Q: The target is a protein disulfide-isomerase from Rhodopirellula, possibly a single domain of it: MAAMTVFIGLVSSTASAEMPIIGKVVSSLSASKVARPSATELVSADTPMWHDDFDSGWAAARRSGRPMLIFITSEDCRFCDAMKQNTFCDASIRSRLANGFVPIILRPDTNPNILARIPVTTYPTTLLAVPRGKVIAHRVGYQPPDRLHELLGLAPSSPN

The starting design is a 64-residue minibinder: MTILEKLKEKYPNDKDKAIKELTKYYGLQGFDAMVRGYQGNEEYYEKAEKYYDEFEEEKEELKQ

In silico complex, binder last:
Amino acid sequence: MAAMTVFIGLVSSTASAEMPIIGKVVSSLSASKVARPSATELVSADTPMWHDDFDSGWAAARRSGRPMLIFITSEDCRFCDAMKQNTFCDASIRSRLANGFVPIILRPDTNPNILARIPVTTYPTTLLAVPRGKVIAHRVGYQPPDRLHELLGLAPSSPN
Amino acid sequence: MTILEKLKEKYPNDKDKAIKELTKYYGLQGFDAMVRGYQGNEEYYEKAEKYYDEFEEEKEELKQ
Repeated sequence: MAAMTVFIGLVSSTASAEMPIIGKVVSSLSASKVARPSATELVSADTPMWHDDFDSGWAAARRSGRPMLIFITSEDCRFCDAMKQNTFCDASIRSRLANGFVPIILRPDTNPNILARIPVTTYPTTLLAVPRGKVIAHRVGYQPPDRLHELLGLAPSSPN
Repeated sequence: MTILEKLKEKYPNDKDKAIKELTKYYGLQGFDAMVRGYQGNEEYYEKAEKYYDEFEEEKEELKQ
């Protein structure tokens, strides 16, 4: 039974194969997924698990000891969109986030109360914080991959 | 009455919901403290650390 709900840990909300080593029933569902096999596997292995609210991300940071990368966005934000499409789709950024950070995205539609109390006035804004709550660095505006790598490099080495 | 005591009373038979509400409470308080600390009010980093410690202790108590 292959299946699928999936990739919660892998965060491929898609490929959504629940237990792929299925016997045959390969019939309907497996057959369509087989048409594109390999790219999904690579993405799943290095796909960071983004939290879309701060409280879940902070709890995850506490459990893992990893620093948080907090990406704060607004409605109709071209530079936020560019950063999502270019920087956060970059393979080395994705791998680094998946393996060393807790990435958190805060949007007005999913986080209205937290953003309303502590309004960031320039978007996007990206914060780097340790699990105990200190913000150790931030960047304002669009950050291409090399600039985001510089920000990520300010995090303390976190063996545990 | 503390937030922990209020949640135990409100959700005596639903530990998962009590933990979700606790997480939401400390997430809001902790983020506020983090931002205020970064804006120059460094005493708020001490509050963020306090909220960090309180959350873990109270979550473990709810799991009992």

How does it sit on the target?

A: It uses its second and third helices. On the second, Leu28, Phe31, Met34 and Val35 cover a largely nonpolar patch that includes the target's Phe54, Ile114, Ile118 and Val135, while Tyr38 hydrogen-bonds to the target's His138. On the third, Tyr52 rests against the target's Trp58, Arg62, Pro131 and Arg132, and Asp53 and Glu56 form salt bridges with the target's Arg132 and Arg62, respectively. All structures and binding effects here are computed rather than measured, so they may be mistaken.

Q: Is the first trial, Y52F, predicted to strengthen or weaken binding?

A: It is predicted to weaken it. The binder's Tyr52 hydrogen-bonds to the target's Arg62. Phenylalanine stays against the target's Trp58 and Arg62 but loses that bond, along with contact with Pro131 and Arg132, so the hydroxyl probably helps seat the ring. The starting design remains the parent, the best design so far, on which the next trial builds.

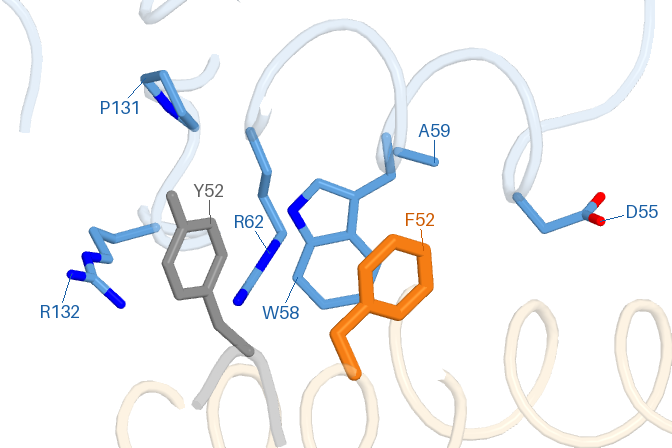
Y52F, with the old side chain gray, the new one orange and target residues blue, including Trp58, Arg62, Pro131 and Arg132. The close-ups each come from a single predicted structure, whose polar contacts are dashed; only those that persist from model to model count as bonds in the text.

Q: What impact does Y26H have on binding strength?

A: Predicted binding strength decreases, so the mutation is dropped. Tyrosine and histidine at this second-helix position both only graze the target's Trp58, which explains little. Elsewhere, the binder's Glu56 loses its salt bridge to the target's Arg62, so the cost may be indirect.

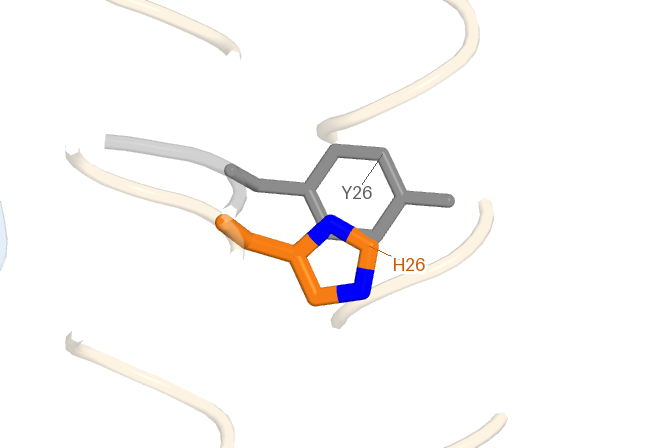
Y26H, with no target residue near enough to be drawn.

Q: Would E56Y hurt the binder's grip on the target?

A: Yes, it is predicted to weaken binding greatly, and the parent stays. The binder's Glu56 lies against the target's Arg62 and pairs with its positive charge, which neutral tyrosine cannot do. Losing that pairing is a plausible cause, but the variant cannot be placed reliably on the target, so its contacts are unknown.

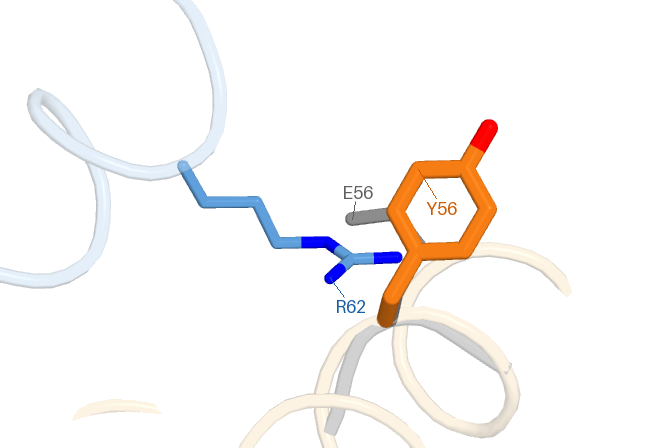
E56Y laid onto the parent's pose, beside the target's Arg62.

Q: How does a variant with both Y38S and Y52W bind compared with the parent?

A: It binds more weakly in the predictions, and neither mutation is kept. Serine at binder position 38 still touches the target's Val135 but no longer reaches His138. Tryptophan at 52 meets the target's Trp58, Ala59 and Arg62, giving up Pro131, Arg132 and the hydrogen bond to Arg62. The binder's Glu56 also loses its hold on that arginine. Either mutation could be responsible.

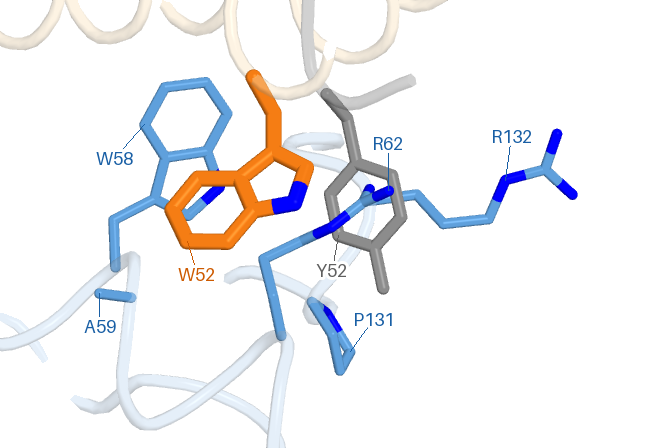
Y52W among the target's Trp58, Ala59, Arg62, Pro131 and Arg132.

Q: Are D53N and K59L together predicted to strengthen or weaken binding?

A: They are predicted to strengthen it, and both enter the parent. On the binder's third helix, Asn53 replaces the salt bridge to the target's Arg132 with a hydrogen bond. The binder's Lys59 sits near the target's Arg63, whereas leucine is uncharged and merely brushes Arg62. Elsewhere, the binder's Tyr26, Tyr45 and Glu49 gain contacts with the target's Trp58, Gly133 and Arg132, respectively. Relief of charge repulsion may contribute, though this trial cannot separate the mutations.

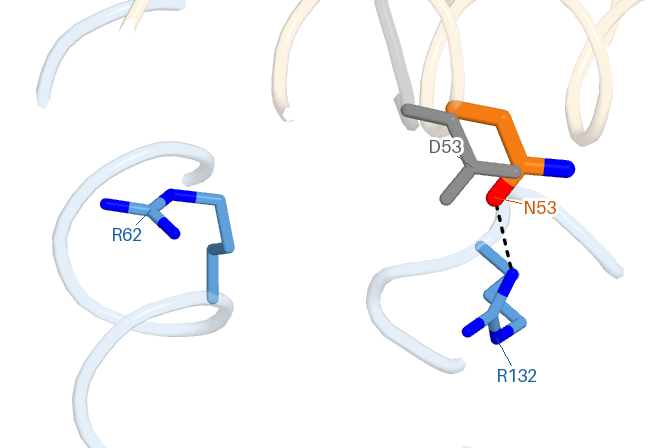
D53N with the target's Arg62 and Arg132.

Q: What does G30L do to binding strength?

A: Computed binding strength increases, and Leu30 is carried forward. Glycine at this second-helix position makes no lasting contact, while leucine reaches the target's Phe54, Trp58 and Gly133. It probably fills a nonpolar gap, and leucine also generally suits a helix better. The binder's Thr23 gains contact with the target's Trp58 too, although its Glu49 and Glu56 lose some contact with the target's arginines.

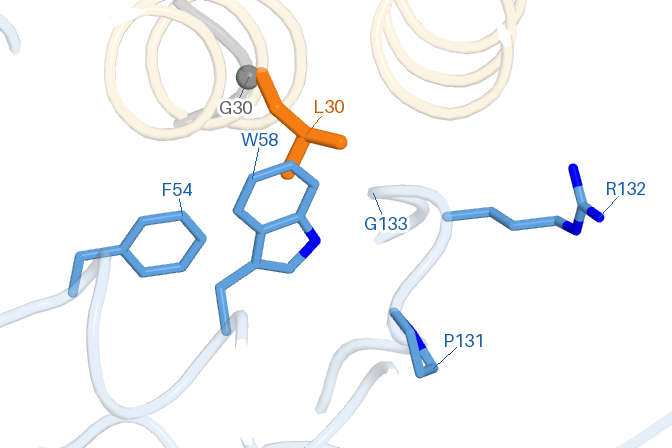
G30L beside the target's Phe54, Trp58 and Gly133.

Q: Would F31Y combined with E56P loosen the binder's hold?

A: Yes, the pair is expected to weaken binding, so it is set aside. Tyrosine at binder position 31 keeps the target's Phe54 and Ile114 but loses Leu106 and Ile118. Proline at 56 touches the target's Arg62 without a salt bridge. A hydroxyl in a greasy patch, the missing charge and proline's tendency to disrupt helices are all possible causes.

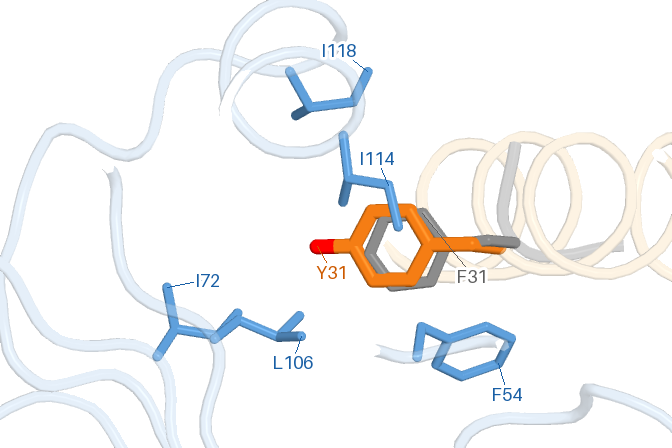
F31Y among the target's Phe54, Leu106, Ile114 and Ile118.

Q: Describe how the Q39F variant binds relative to the parent.

A: It is modelled to bind more tightly and becomes the new parent. Gln39, on the binder's second helix, touches the target's Pro119. Phenylalanine keeps that contact and adds Leu127 and His138, suggesting that a broad nonpolar ring covers this surface better. The binder's neighbouring Tyr38 gives up the target's Leu127 but gains Ala137 and a hydrogen bond to the backbone of His138.

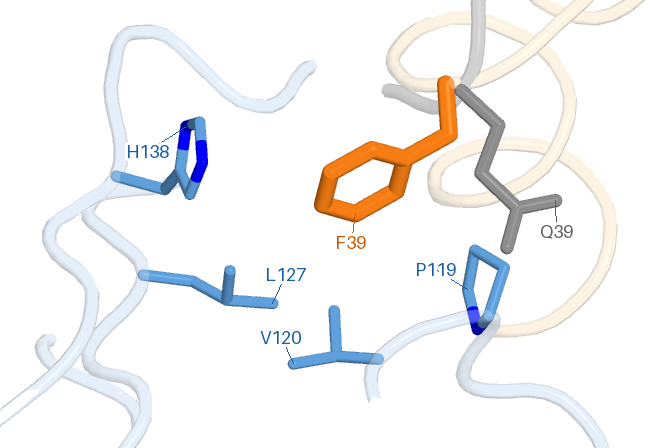
Q39F with the target's Pro119, Val120, Leu127 and His138.

Q: Should L28R strengthen or weaken binding?

A: Neither; predicted binding stays about the same, and the parent keeps Leu28. That leucine lies against the target's Ile114 and Arg117. Arginine loses this packing and puts a positive charge near Arg117, which also loses packing with the binder's Asp32. These changes look unfavorable, so the contacts do not explain the tolerance.

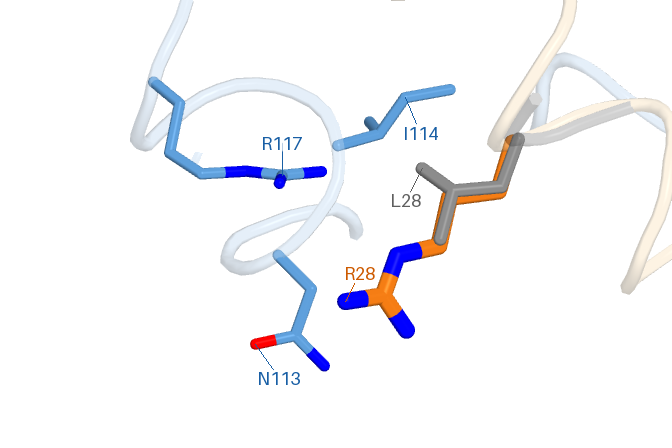
L28R near the target's Asn113, Ile114 and Arg117.

Q: How does T23F affect binding strength?

A: Predicted strength is essentially unaffected, so Thr23 stays in the binder. Threonine touches the target's Asp55 and Trp58, while phenylalanine touches Trp58 and Ala59. Meanwhile, the binder's third helix loses contacts with the target's Pro131, Gly133 and Val135. The larger ring seems to rearrange the fit without improving it.

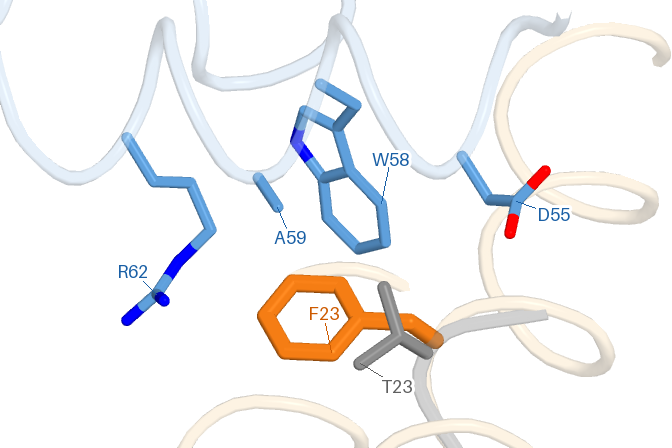
T23F beside the target's Asp55, Trp58, Ala59 and Arg62.

Q: Would L59S hurt the binder's grip?

A: No, binding is expected to hold steady, and the parent is unchanged. The binder's Leu59 only skims the target's Arg62, and serine makes no persistent contact. Leucine itself therefore seems unimportant. If this position contributes to the earlier gain, removing lysine is the likelier reason.

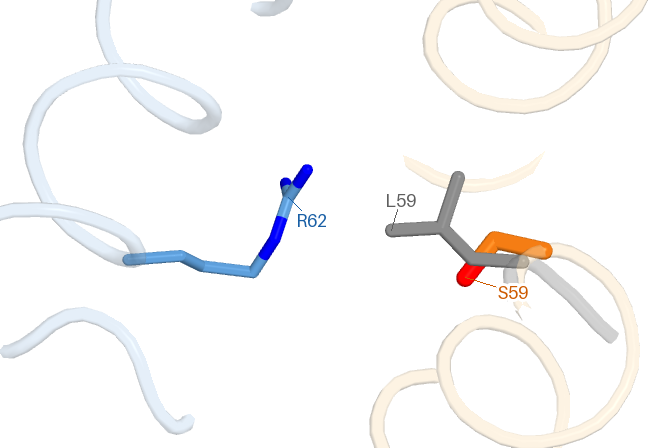
L59S near the target's Arg62.

Q: How does the variant carrying F55Y and K63E compare with the parent?

A: It is predicted to bind much as the parent does, and neither mutation is adopted. Either ring at binder position 55 lies against the target's Trp58 and Arg62, while binder position 63 has no stable contact with either charge. The binder's Glu56 gains packing against the target's Arg62, with no evident benefit.

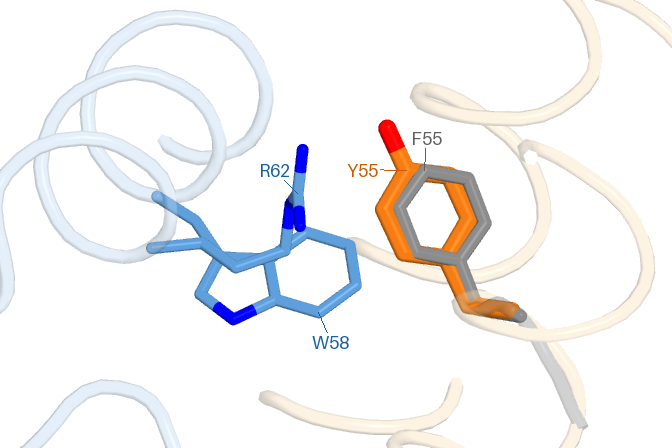
F55Y with the target's Trp58 and Arg62.

Q: Is F55M predicted to tighten or loosen binding?

A: Neither; computed binding stays about level, and the parent keeps Phe55. Methionine meets the target's Trp58 and Arg62 just as phenylalanine does, although the binder's Tyr52 loses contact with that tryptophan. Position 55 apparently does not need an aromatic ring.

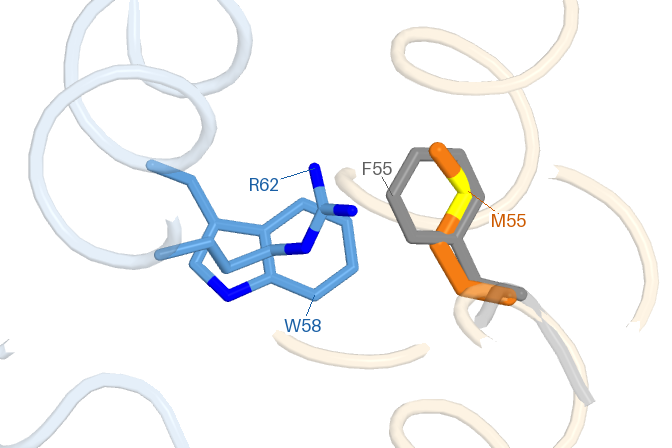
F55M with the target's Trp58 and Arg62.

Q: What is the impact of V35N on binding strength?

A: Modelled strength is about unchanged, so the binder retains Val35. Both valine and asparagine rest against the target's Ile118. A polar side chain of similar size seems able to supply this modest contact.

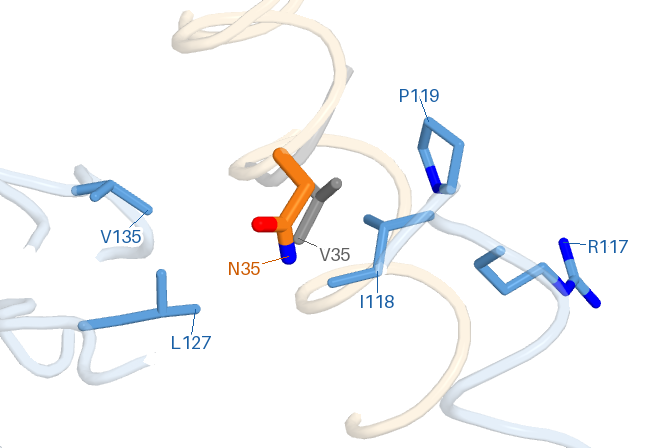
V35N with the target's Ile118 and nearby Arg117, Pro119, Leu127 and Val135.

Q: Would Y45F cost the binder any grip?

A: No, predicted binding holds steady, and the parent stays as it is. Tyr45, on the binder's third helix, leans on the target's Lys134 and hydrogen-bonds to the backbone of Val135. Phenylalanine maintains neither contact, which suggests both are dispensable. The same mutation is unfavorable at position 52, so a hydroxyl's value appears to depend on its surroundings.

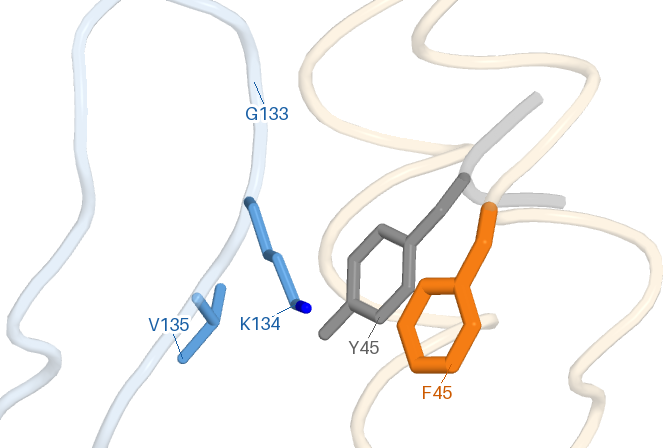
Y45F beside the target's Gly133, Lys134 and Val135.

Q: How well does the Y38W variant bind next to the parent?

A: It binds about equally well in the predictions, and Tyr38 stays in the binder. Tryptophan keeps the target's Val135, Ala137 and His138 and adds Ile136. It still hydrogen-bonds to His138, though the bond to that residue's backbone goes. Either large ring with a hydrogen-bond donor seems to suit this strand.

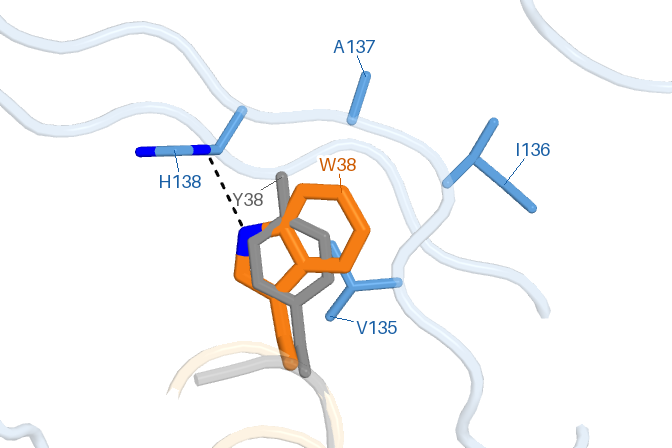
Y38W along the target's Val135, Ile136, Ala137 and His138.

Q: Is E49S expected to strengthen or weaken binding?

A: Neither; the prediction hardly moves, and the mutation is not kept. The binder's Glu49 forms a salt bridge with the target's Arg132, which serine scarcely reaches. That pairing seems to add little, perhaps because water competes well for charges on this loop.

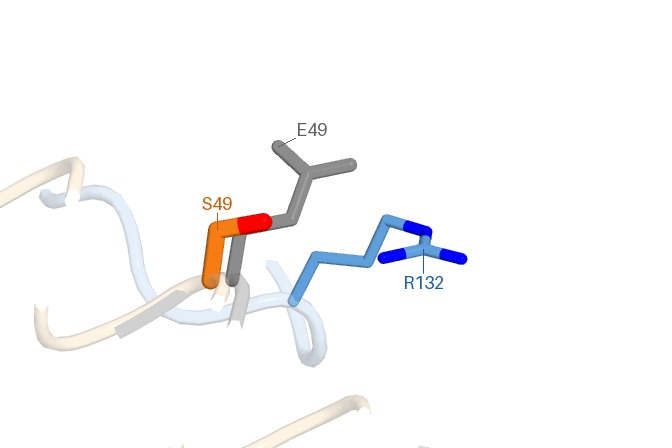
E49S near the target's Arg132.

Q: What effect do F31M and F55A together have on binding strength?

A: Computed strength is about the same, so the parent keeps both phenylalanines. Methionine at binder position 31 holds the target's Phe54, Ile114 and Ile118 and trades Leu106 for Ile70. Alanine at 55 keeps the target's Trp58 but loses Arg62. The binder's Val35 and Arg36 also gain contact with the target's Pro119. Both mutations may be harmless, or one may offset the other.

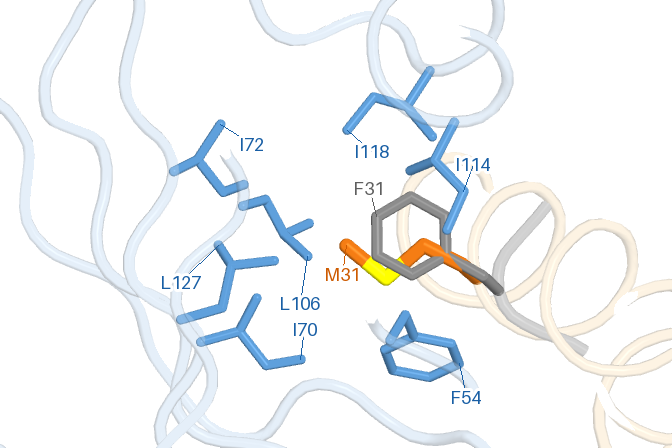
F31M among the target's Phe54, Ile70, Leu106, Ile114 and Ile118.

Q: Would N53K weaken the binder's hold?

A: No, binding is predicted to stay level, and the parent stands. The binder's Asn53 hydrogen-bonds to the target's Arg132, while lysine finds no regular partner. That bond therefore seems unnecessary, and it is unlikely by itself to explain the gain from D53N with K59L.

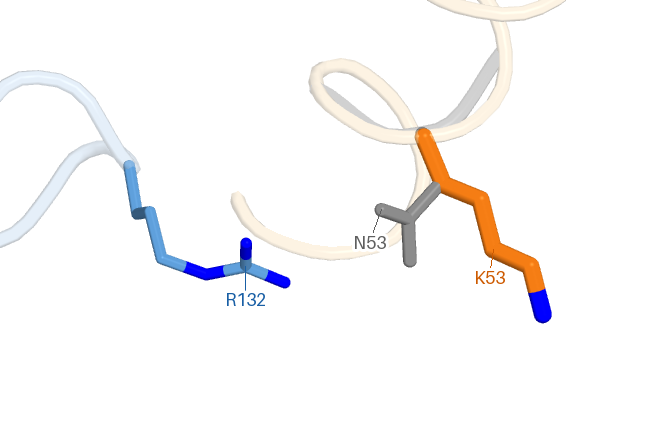
N53K near the target's Arg132.

Q: Which design comes out best overall?

A: The one carrying G30L, Q39F, D53N and K59L. It is predicted to bind far better than the starting design, and its interface is modelled with confidence. Its sequence is: MTILEKLKEKYPNDKDKAIKELTKYYGLQLFDAMVRGYFGNEEYYEKAEKYYNEFEEELEELKQ

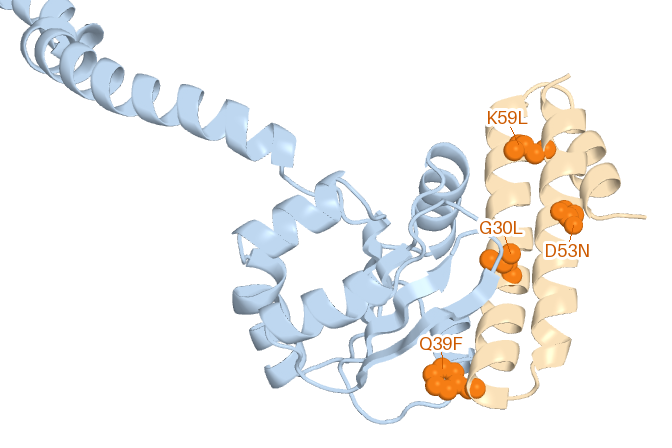
The final complex, with the target pale blue, the binder pale orange and side chains that differ from the start as orange spheres.

Q: What does this target want from a binder?

A: The predictions favor broad nonpolar coverage from the binder's second helix. That means leucine at 30 against the target's Phe54 and Trp58, and phenylalanine at 39 against its Pro119, Leu127 and His138. Between them, the binder's Phe31 and Met34 cover the patch around the target's Phe54; methionine may also serve at 31, and alternatives at 34 are untested. At 38, tyrosine or tryptophan supplies a large ring and a hydrogen bond to the target's His138.

On the third helix, they favor Tyr52 and Glu56, which engage the target's Arg62 through a hydrogen bond and a salt bridge, and possibly an uncharged residue at 59, near the target's Arg63. Binder positions 23, 28, 35, 45, 49, 53 and 55 tolerate the replacements tried.

The predictions argue against replacing the binder's Tyr52 or Glu56, even with aromatic residues, and against histidine at 26. Serine at 38, tyrosine at 31 and proline at 56 are also suspect, though each appears only alongside another mutation. Every variant predicted to bind more weakly either loses a polar bond to the target's Arg62 or cannot be placed reliably, so those are the first interactions to preserve.